# Side-chain changes in a minibinder against a CENP-V/GFA domain-containing protein

The surface covered on the target, a CENP-V/GFA domain-containing protein, was built from strands, loops and a short helical stretch. It mixed nonpolar leucines and prolines with positively charged arginines and negatively charged aspartates and glutamate. A 63-residue minibinder faced it with two helices and the loop between them.

Target sequence: MHHTNIPPLPLRGGCQCGKIRYTLLARPLVFYLCHCTECQRQTSSAFGESLRFRREDLDVDPGLQCISRESESGKQRQGWFCPDCGVRIWHGTSGSAEINIKAGTLDDTSWLMPAGHIWTSSKQKFMAIGADEISYERQPEDNYAALKQRWQQMTGSDPTVPG

Starting binder sequence: VRYEDLSPENRGLFDLYRATQRGEDLGPKSEAERQRMLAKVAARIEKNAGITEEQLREVARQQ

Here is the predicted structure of the unmutated complex.
């Protein structure tokens, strides 16, 4: 199992052209790789880097545009991107207070270590998954519990708040 | 409450609070946006540690 240290808050990032900056006011809830074909298309790459936060902990400059599409469940899947350079900053689904930051948009990506993988049924063959890594063939049915638990172990993020 | 009593994470949030108060390099913000950021950061620190915004202002005065 890999360990990583989340940098001191706040976390900062932005789009490629510099127009849109953001600040994250809390530690990520979990970080994982999604190998589904939609994430592959969205990133033009092998997977999506899903860094999960509560929406309330994201402060982002005005000016993002939204692309919305309906999922098979009837929920709206929303991607928020910079209209000047096209970079997607975050995405979310209607009815959820949690969102995913596209982790590659952080200013400092050196600490990023995923807790595991989802949708490995679509994983590109050149990607290796270690025997000790958590993986799901499709959507996790445990509400991401195993990933969140591994994330806490990897980051030492047992939240203790003095009184 | 003193700056040294804050957890490492809350020190980072306090530094953001302080920079926002001073109008330092946080990107383009109107006065209303600045006030919303101050309230947001203060609320997050209070959630983390029970420290009120009044106490945060006292910490800021010590600098």
């Amino acid at each position: 199992m890999h360990h990583t240290n989340i940098p001191p808050l706040p976390l900062r990032g932005g789009c490629q052209c510099g127009k849109i900056r953001y600040t994250l006011l809390a530690r990520p809830l979990v970080f994982y790789l999604c190998h589904c074909t939609e994430c592959q298309r969205q990133t033009s790459s092998a997977f999506g880097e899903s860094l999960r936060f509560r929406r309330e902990d994201l402060d982002v400059d005005p000016g993002l545009q939204c692309i919305s599409r309906e999922s098979e469940s009837g929920k709206q899947r929303q991607g928020w991107f910079c209209p000047d350079c096209g970079v997607r900053i975050w995405h979310g689904t209607s009815g959820s207070a949690e969102i995913n930051i596209k982790a590659g948009t952080l200013d400092d990506t050196s600490w990023l270590m995923p807790a595991g993988h989802i949708w490995t049924s679509s994983k590109q063959k050149f990607m290796a998954i270690g025997a000790d890594e958590i993986s799901y063939e499709r959507q996790p049915e445990d509400n991401y519990a195993a990933l969140k638990q591994r994330w806490q172990q990897m980051t030492g993020s047992d939240p203790t708040v003095p009184g | 409450v003193r700056y040294e009593d804050l957890s490492p994470e809350n020190r980072g949030l306090f530094d953001l609070y302080r920079a926002t108060q001073r109008g330092e390099d946080l990107g383009p913000k109107s006065e209303a946006e600045r006030q919303r950021m101050l309230a947001k950061v203060a609320a997050r620190i209070e959630k983390n540690a029970g420290i009120t915004e009044e106490q945060l202002r006292e910490v800021a005065r010590q600098q």

All structures and outcomes described here came from computational models, and none was checked in the laboratory. Each design was made from, and compared with, the parent sequence, meaning the best binder up to that point.

## Tyrosine in place of Pro28

With tyrosine in place of the binder's Pro28, predicted binding weakened. This loop proline had only grazed the target's Asp61, and the variant could not be placed reliably on the target. Proline restricts the backbone, so it may have helped shape the loop. The change was dropped.

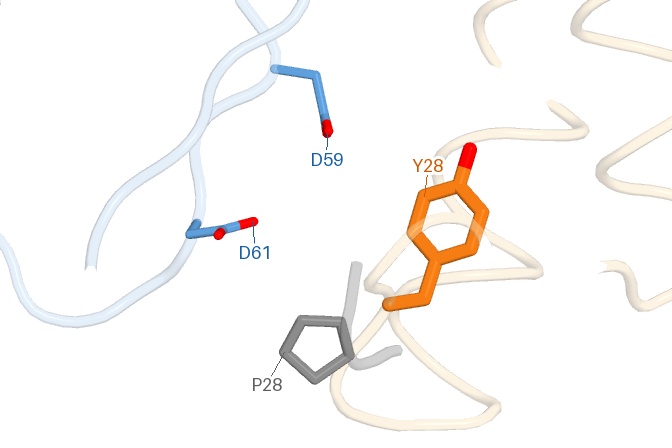
Tyrosine (orange) in place of Pro28 (gray), overlaid on the parent's pose, with target residues Asp59 and Asp61 in blue. Only one of the repeated predictions is pictured each time, with dashes for its possible hydrogen bonds; the text counts only contacts that most of the models share.

## Aspartate in place of Gly27

For the design with aspartate in place of Gly27, binding was expected to be stronger than the parent sequence's. The loop glycine had made no lasting contact, whereas aspartate formed salt bridges with the target's Arg12 and Arg21 and rested against Arg21. Elsewhere, binder Arg44 settled against target Asp57, while binder Lys29 and Lys40 lost contacts with target Asp59 and Leu25, respectively. Pairing a carboxylate with neighbouring arginines probably outweighed those losses, and Asp27 was carried forward.

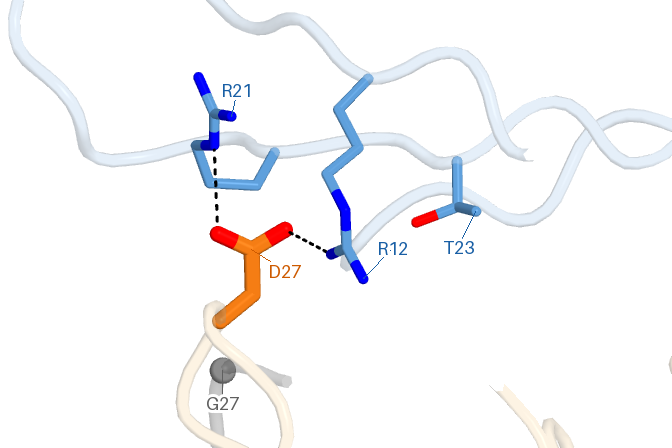
Aspartate in place of Gly27, with target Arg12, Arg21 and Thr23.

## Tyrosine in place of Leu13

Computed affinity with tyrosine in place of Leu13 stood far below that of the parent sequence. From the first helix, leucine had nestled against the target's Leu9 and Leu25; with tyrosine, no dependable complex emerged. A larger ring tipped with a hydroxyl may have fitted this nonpolar patch poorly. Leu13 stayed.

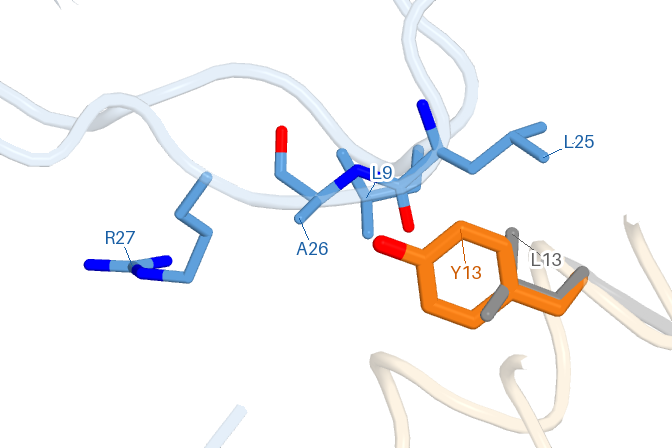
Tyrosine in place of Leu13, overlaid on the parent's pose, with target Leu9, Leu25, Ala26 and Arg27.

## Asparagine in place of Met37

The predicted effect of asparagine in place of Met37 was much weaker binding. Methionine, on the second helix, had lain against the target's Thr23 and Asp59, and the variant's position was uncertain. The shorter amide may have given up that packing without reaching a useful hydrogen-bond geometry. It was not kept.

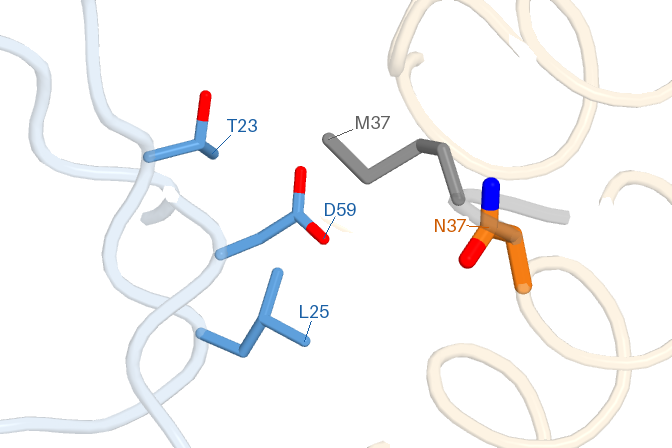
Asparagine in place of Met37, with target Thr23, Leu25 and Asp59.

## Isoleucine in place of Lys40

With isoleucine in place of Lys40, the target was predicted to be engaged far worse than by the parent sequence. Although close to the target's positive Arg55, this second-helix lysine had hydrogen-bonded to the backbone of target Leu58 and met Asp59 through both packing and a salt bridge. Isoleucine's side chain can make neither polar interaction, which may explain why no convincing complex was found. Lys40 was retained.

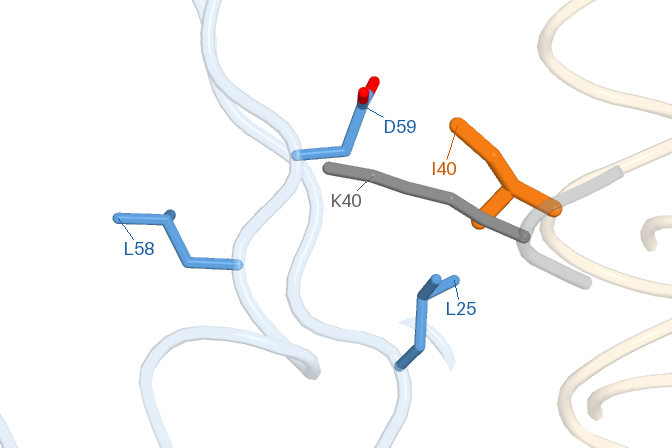
Isoleucine in place of Lys40, with target Leu25, Leu58 and Asp59.

## Valine in place of Lys40

With valine in place of Lys40, modelled binding weakened. Valine merely brushed the target's Leu25 and Asp59, without lysine's hydrogen bond or salt bridge. Binder Val41 and Arg44 also lost their packing against target Leu25 and Asp57, respectively, suggesting that the disturbance spread along the helix. The parent sequence was unchanged.

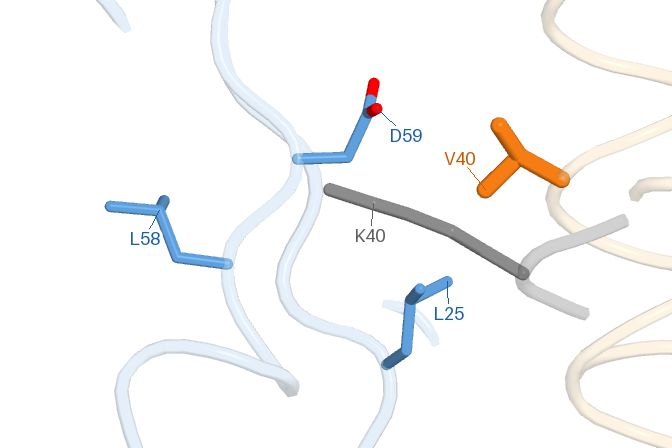
Valine in place of Lys40, with target Leu25, Leu58 and Asp59.

## Arginine in place of Glu9

For the design with arginine in place of Glu9, expected binding was far weaker than the parent sequence's. This first-helix glutamate had leaned on the target's Leu9 and, in the starting design, had also paired with target Arg27. Reversing the charge near that arginine could have caused repulsion, though there was no trustworthy arrangement to inspect. Glu9 stayed.

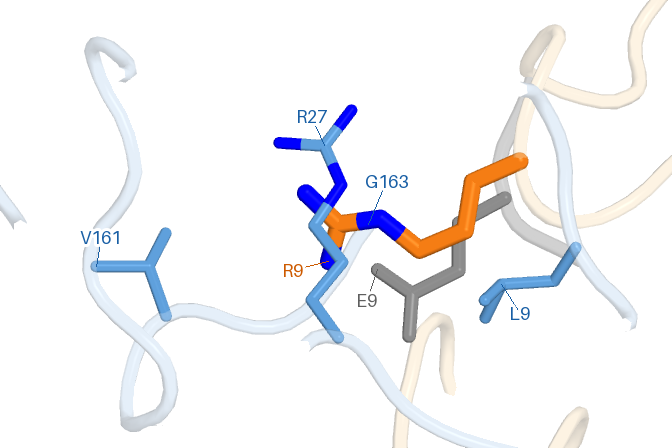
Arginine in place of Glu9, with target Leu9, Arg27, Val161 and Gly163.

## Arginine in place of Asp25

Predicted affinity with arginine in place of Asp25 fell far below that of the parent sequence. The loop aspartate had formed a salt bridge with the target's Arg12, and the variant found no well-defined position. An attraction had probably become a repulsion between arginines, and the change was discarded.

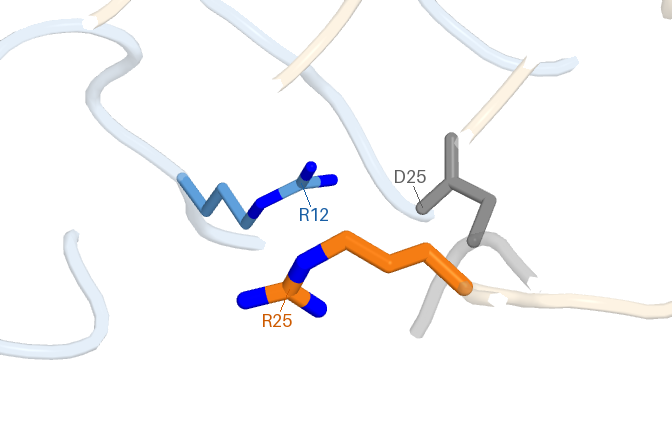
Arginine in place of Asp25, with target Arg12.

## Alanine in place of Lys40

The expected effect of alanine in place of Lys40 was weaker binding. Its methyl group only skimmed the target's Leu25 and replaced none of lysine's contacts with Leu58 and Asp59. Alanine, valine and isoleucine all fell short, suggesting that lysine's reach and amino group mattered, although the contacts did not explain why isoleucine cost most. Lysine remained.

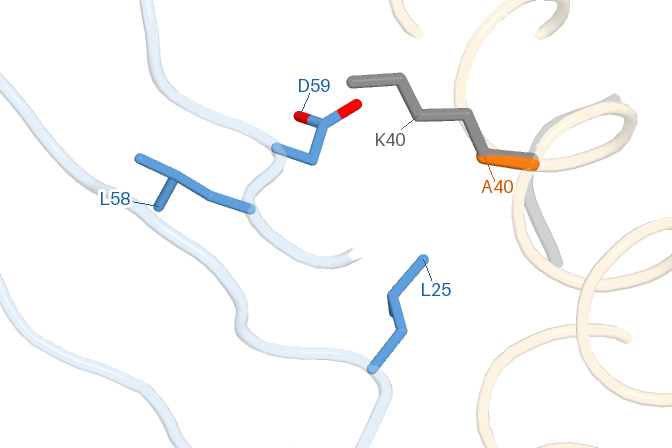
Alanine in place of Lys40, with target Leu25, Leu58 and Asp59.

## Proline in place of Leu26

With proline in place of Leu26, the modelled binder engaged the target better than the parent sequence did. Both side chains rested against the target's Arg12, so the contacts offered no explanation. Proline may have stiffened the loop, holding the binder's Asp25 and Asp27 toward their arginine partners. Pro26 joined Asp27 in the parent sequence.

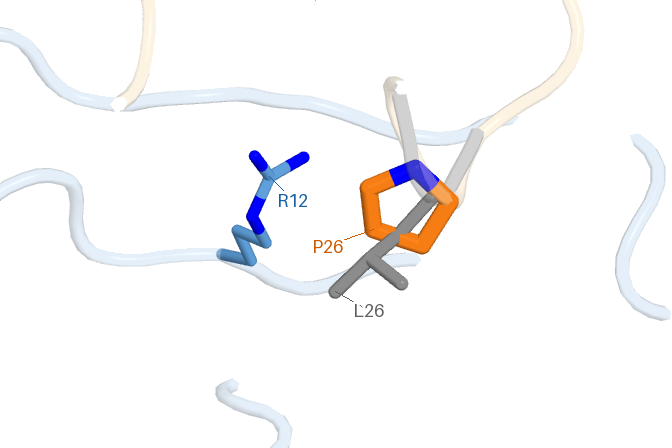
Proline in place of Leu26, with target Arg12.

## Tyrosine in place of Gly12

With tyrosine in place of Gly12, computed binding weakened sharply. This first-helix glycine had made only glancing contact with the target's Leu9 and Pro10, and the variant's placement was unresolved. A residue with little contact can still matter by being small, and a bulky ring here may have kept the helix from approaching. Gly12 was kept.

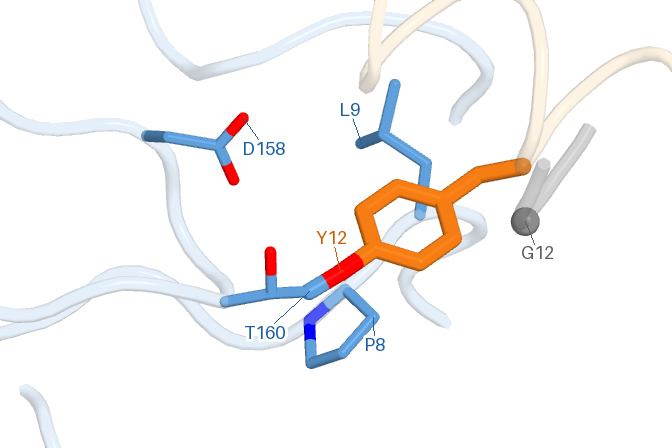
Tyrosine in place of Gly12, with target Pro8, Leu9, Asp158 and Thr160.

## Aspartate in place of Leu16

For the design with aspartate in place of Leu16, binding was expected to be much weaker than the parent sequence's. Like leucine, aspartate touched the target's Pro10 from the first helix, and it added a salt bridge to target Arg12. However, binder Asp25 lost its own bridge to that arginine, and the positive binder Lys29 came close to it. The new pairing thus seemed only to replace an existing one, while putting a charge against a nonpolar ring. Leu16 stayed.

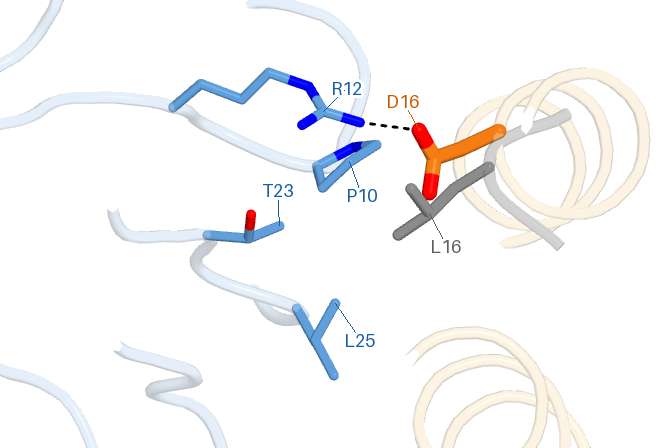
Aspartate in place of Leu16, with target Pro10, Arg12, Thr23 and Leu25.

## Threonine in place of Met37

Modelled affinity with threonine in place of Met37 stood above that of the parent sequence. Methionine's packing against target Thr23 and Asp59 gave way to a hydrogen bond with Asp59. Binder Glu33 came to rest on target Pro62, and binder Arg36 and Lys40 gained hydrogen bonds to the backbone of target Val60 and Glu56, respectively, although Lys40 lost its salt bridge to Asp59.

Since asparagine had fared badly here, polarity alone was an unlikely explanation; threonine's shape and hydroxyl position probably mattered. Thr37 was carried forward.

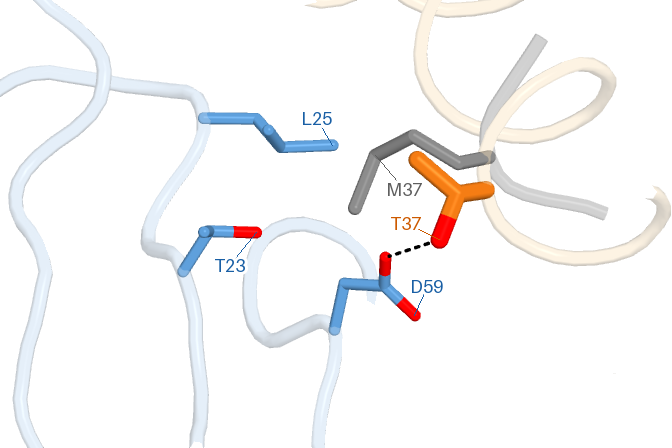
Threonine in place of Met37, with target Thr23, Leu25 and Asp59.

## Isoleucine in place of Asp25

The predicted effect of isoleucine in place of Asp25 was far weaker binding. The salt bridge to the target's Arg12 vanished, and isoleucine found no stable partner. Binder Pro26 also left Arg12, and binder Asp27 lost its bridges to target Arg12 and Arg21. Asp25 therefore appeared to anchor this stretch of loop, and it was retained.

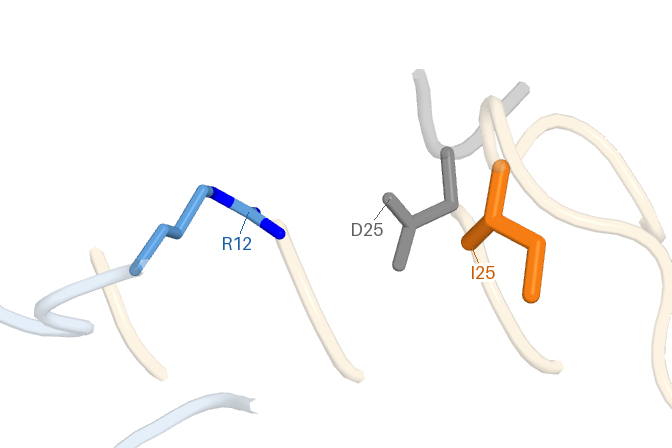
Isoleucine in place of Asp25, with target Arg12.

## Arginine in place of Pro26 and glutamine in place of Glu33

With arginine in place of Pro26 and glutamine in place of Glu33, the target was predicted to be engaged better than by the parent sequence. Arginine preserved the packing against target Arg12 and added a salt bridge to target Asp107, despite nearing the positive Arg12 and Arg21. On the second helix, glutamate had touched target Pro62 but sat near the similarly charged Asp61; neutral glutamine instead hydrogen-bonded to target Asp59. Either change or both could have produced the gain, and both were kept.

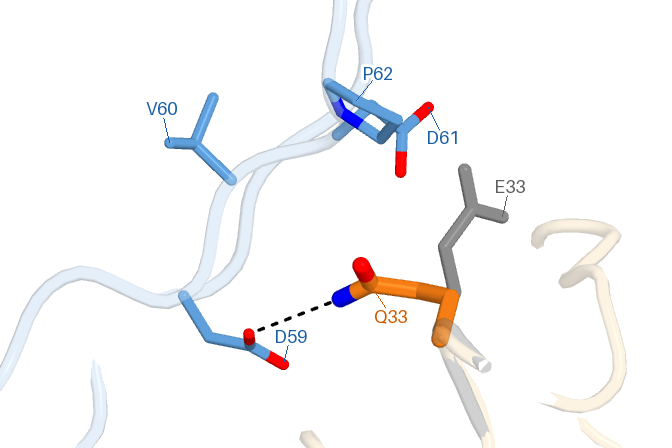
Glutamine in place of Glu33, with target Asp59, Val60, Asp61 and Pro62.

## Tyrosine in place of Glu9 and glutamate in place of Arg26

With tyrosine in place of Glu9 and glutamate in place of Arg26, predicted binding weakened greatly. Glu9 had contacted the target's Leu9, and Arg26 its Arg12 and Asp107, but the variant yielded no reliable complex. Tyrosine might have crowded the interface, or glutamate might have repelled Asp107. Their effects could not be separated, and neither was adopted.

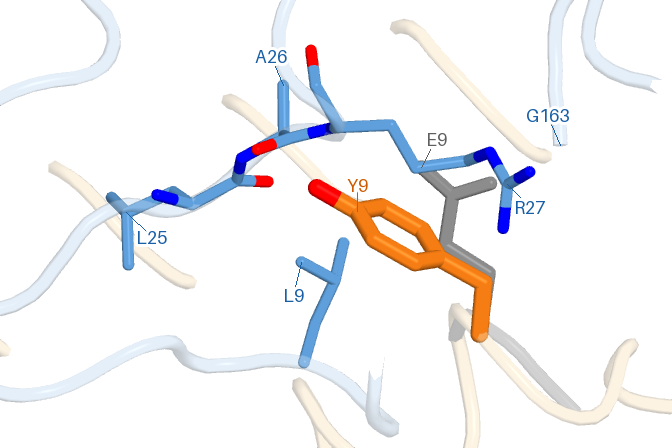
Tyrosine in place of Glu9, overlaid on the parent's pose, with target residues including Leu9, Leu25 and Arg27.

## Glycine in place of Asp27

For the design with glycine in place of Asp27, expected binding was weaker than the parent sequence's. The reversion removed the salt bridges to target Arg12 and Arg21, leaving no persistent contact at this position. Binder Arg26 also stopped resting on Arg12, and a new contact between binder Arg44 and target Ala26 apparently did not compensate. Asp27 still seemed useful in its altered loop, and it stayed.

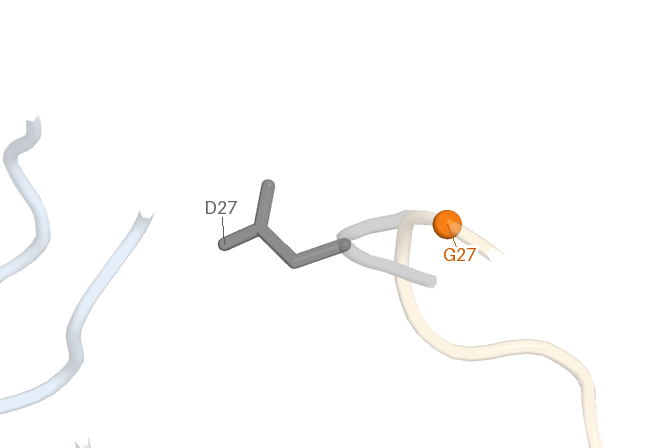
Glycine in place of Asp27, with the parent binder overlaid on the new pose and no target residue near enough to draw.

## Alanine in place of Lys29 and isoleucine in place of Lys40

Computed affinity with alanine in place of Lys29 and isoleucine in place of Lys40 stood far below that of the parent sequence. Lys29, in the loop, had lacked a regular partner, whereas Lys40 had hydrogen-bonded to the backbone of target Leu58 and lain against Asp59. The variant could not be positioned with any certainty. Isoleucine alone had been very costly in an earlier parent, making it the likelier cause, but alanine was never tried separately. Both lysines remained.

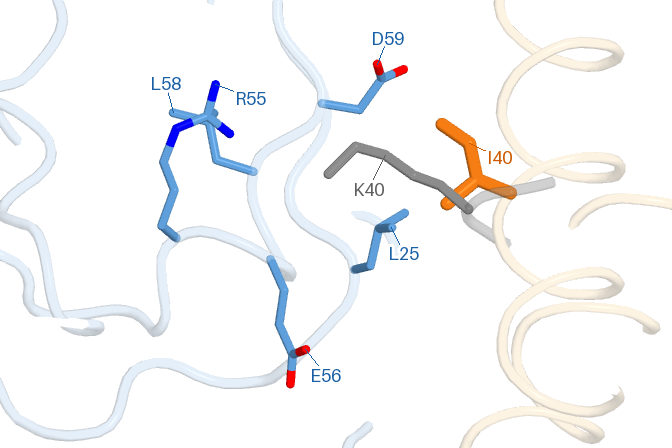
Isoleucine in place of Lys40, with target Leu25, Arg55, Glu56, Leu58 and Asp59.

## Serine in place of Arg26 and glycine in place of Asp27

The modelled effect of serine in place of Arg26 and glycine in place of Asp27 was weaker binding. Neither new residue held on to the target, so their links to its Arg12, Arg21 and Asp107 disappeared, as did binder Asp25's bridge to Arg12. Added packing by binder Leu13, Thr37 and Arg44 seemingly could not make up for the disengaged loop. Glycine alone had already hurt, leaving serine's share unclear. Neither change was kept.

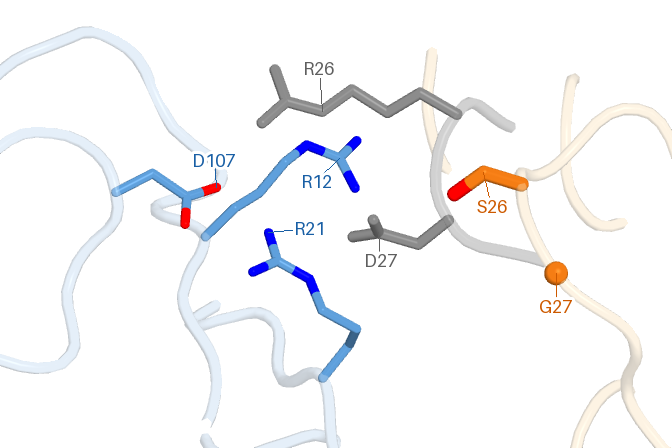
Serine in place of Arg26 and glycine in place of Asp27, with target Arg12, Arg21 and Asp107.

## The best design and what the target favored

The best design carried arginine in place of Leu26, aspartate in place of Gly27, glutamine in place of Glu33 and threonine in place of Met37. It was predicted to bind far better than the starting sequence, with a confidently modelled interface.

Final binder sequence: VRYEDLSPENRGLFDLYRATQRGEDRDPKSEAQRQRTLAKVAARIEKNAGITEEQLREVARQQ

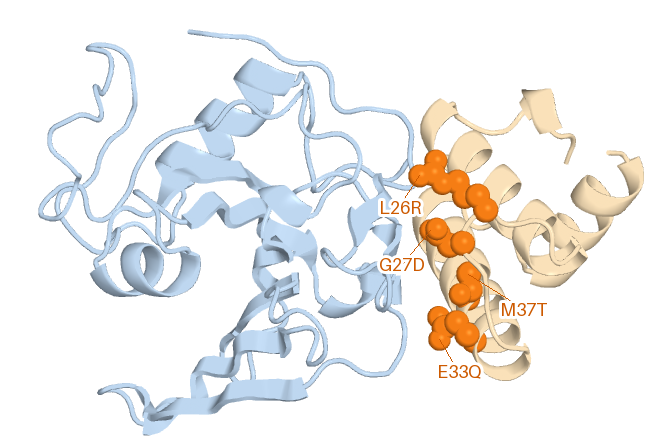
The final complex, with the target in pale blue, the binder in pale orange and side chains that differ from the start as orange spheres.

On the binder's first helix, the predictions favored nonpolar Leu13 and Leu16 against the target's Leu9, Pro10 and Leu25, along with glutamate at position 9 and tiny glycine at 12. In the loop, they favored aspartates at 25 and 27 facing target Arg12 and Arg21. Binder Arg26 reached target Asp107, though its benefit was seen only together with Gln33.

On the second helix, they favored hydrogen-bond donors: Gln33 and Thr37 for target Asp59, and the long Lys40 for the backbone of target Leu58. Binder Val41 covered target Leu25, while binder Arg44 and Lys47 met the acidic patch of target Glu56 and Asp57, although these three binder positions were never varied.

The predictions argued against tyrosine at binder positions 12, 13 or 28, arginine at 9, aspartate at 16, asparagine at 37, shorter nonpolar residues at 40, and giving up either loop aspartate.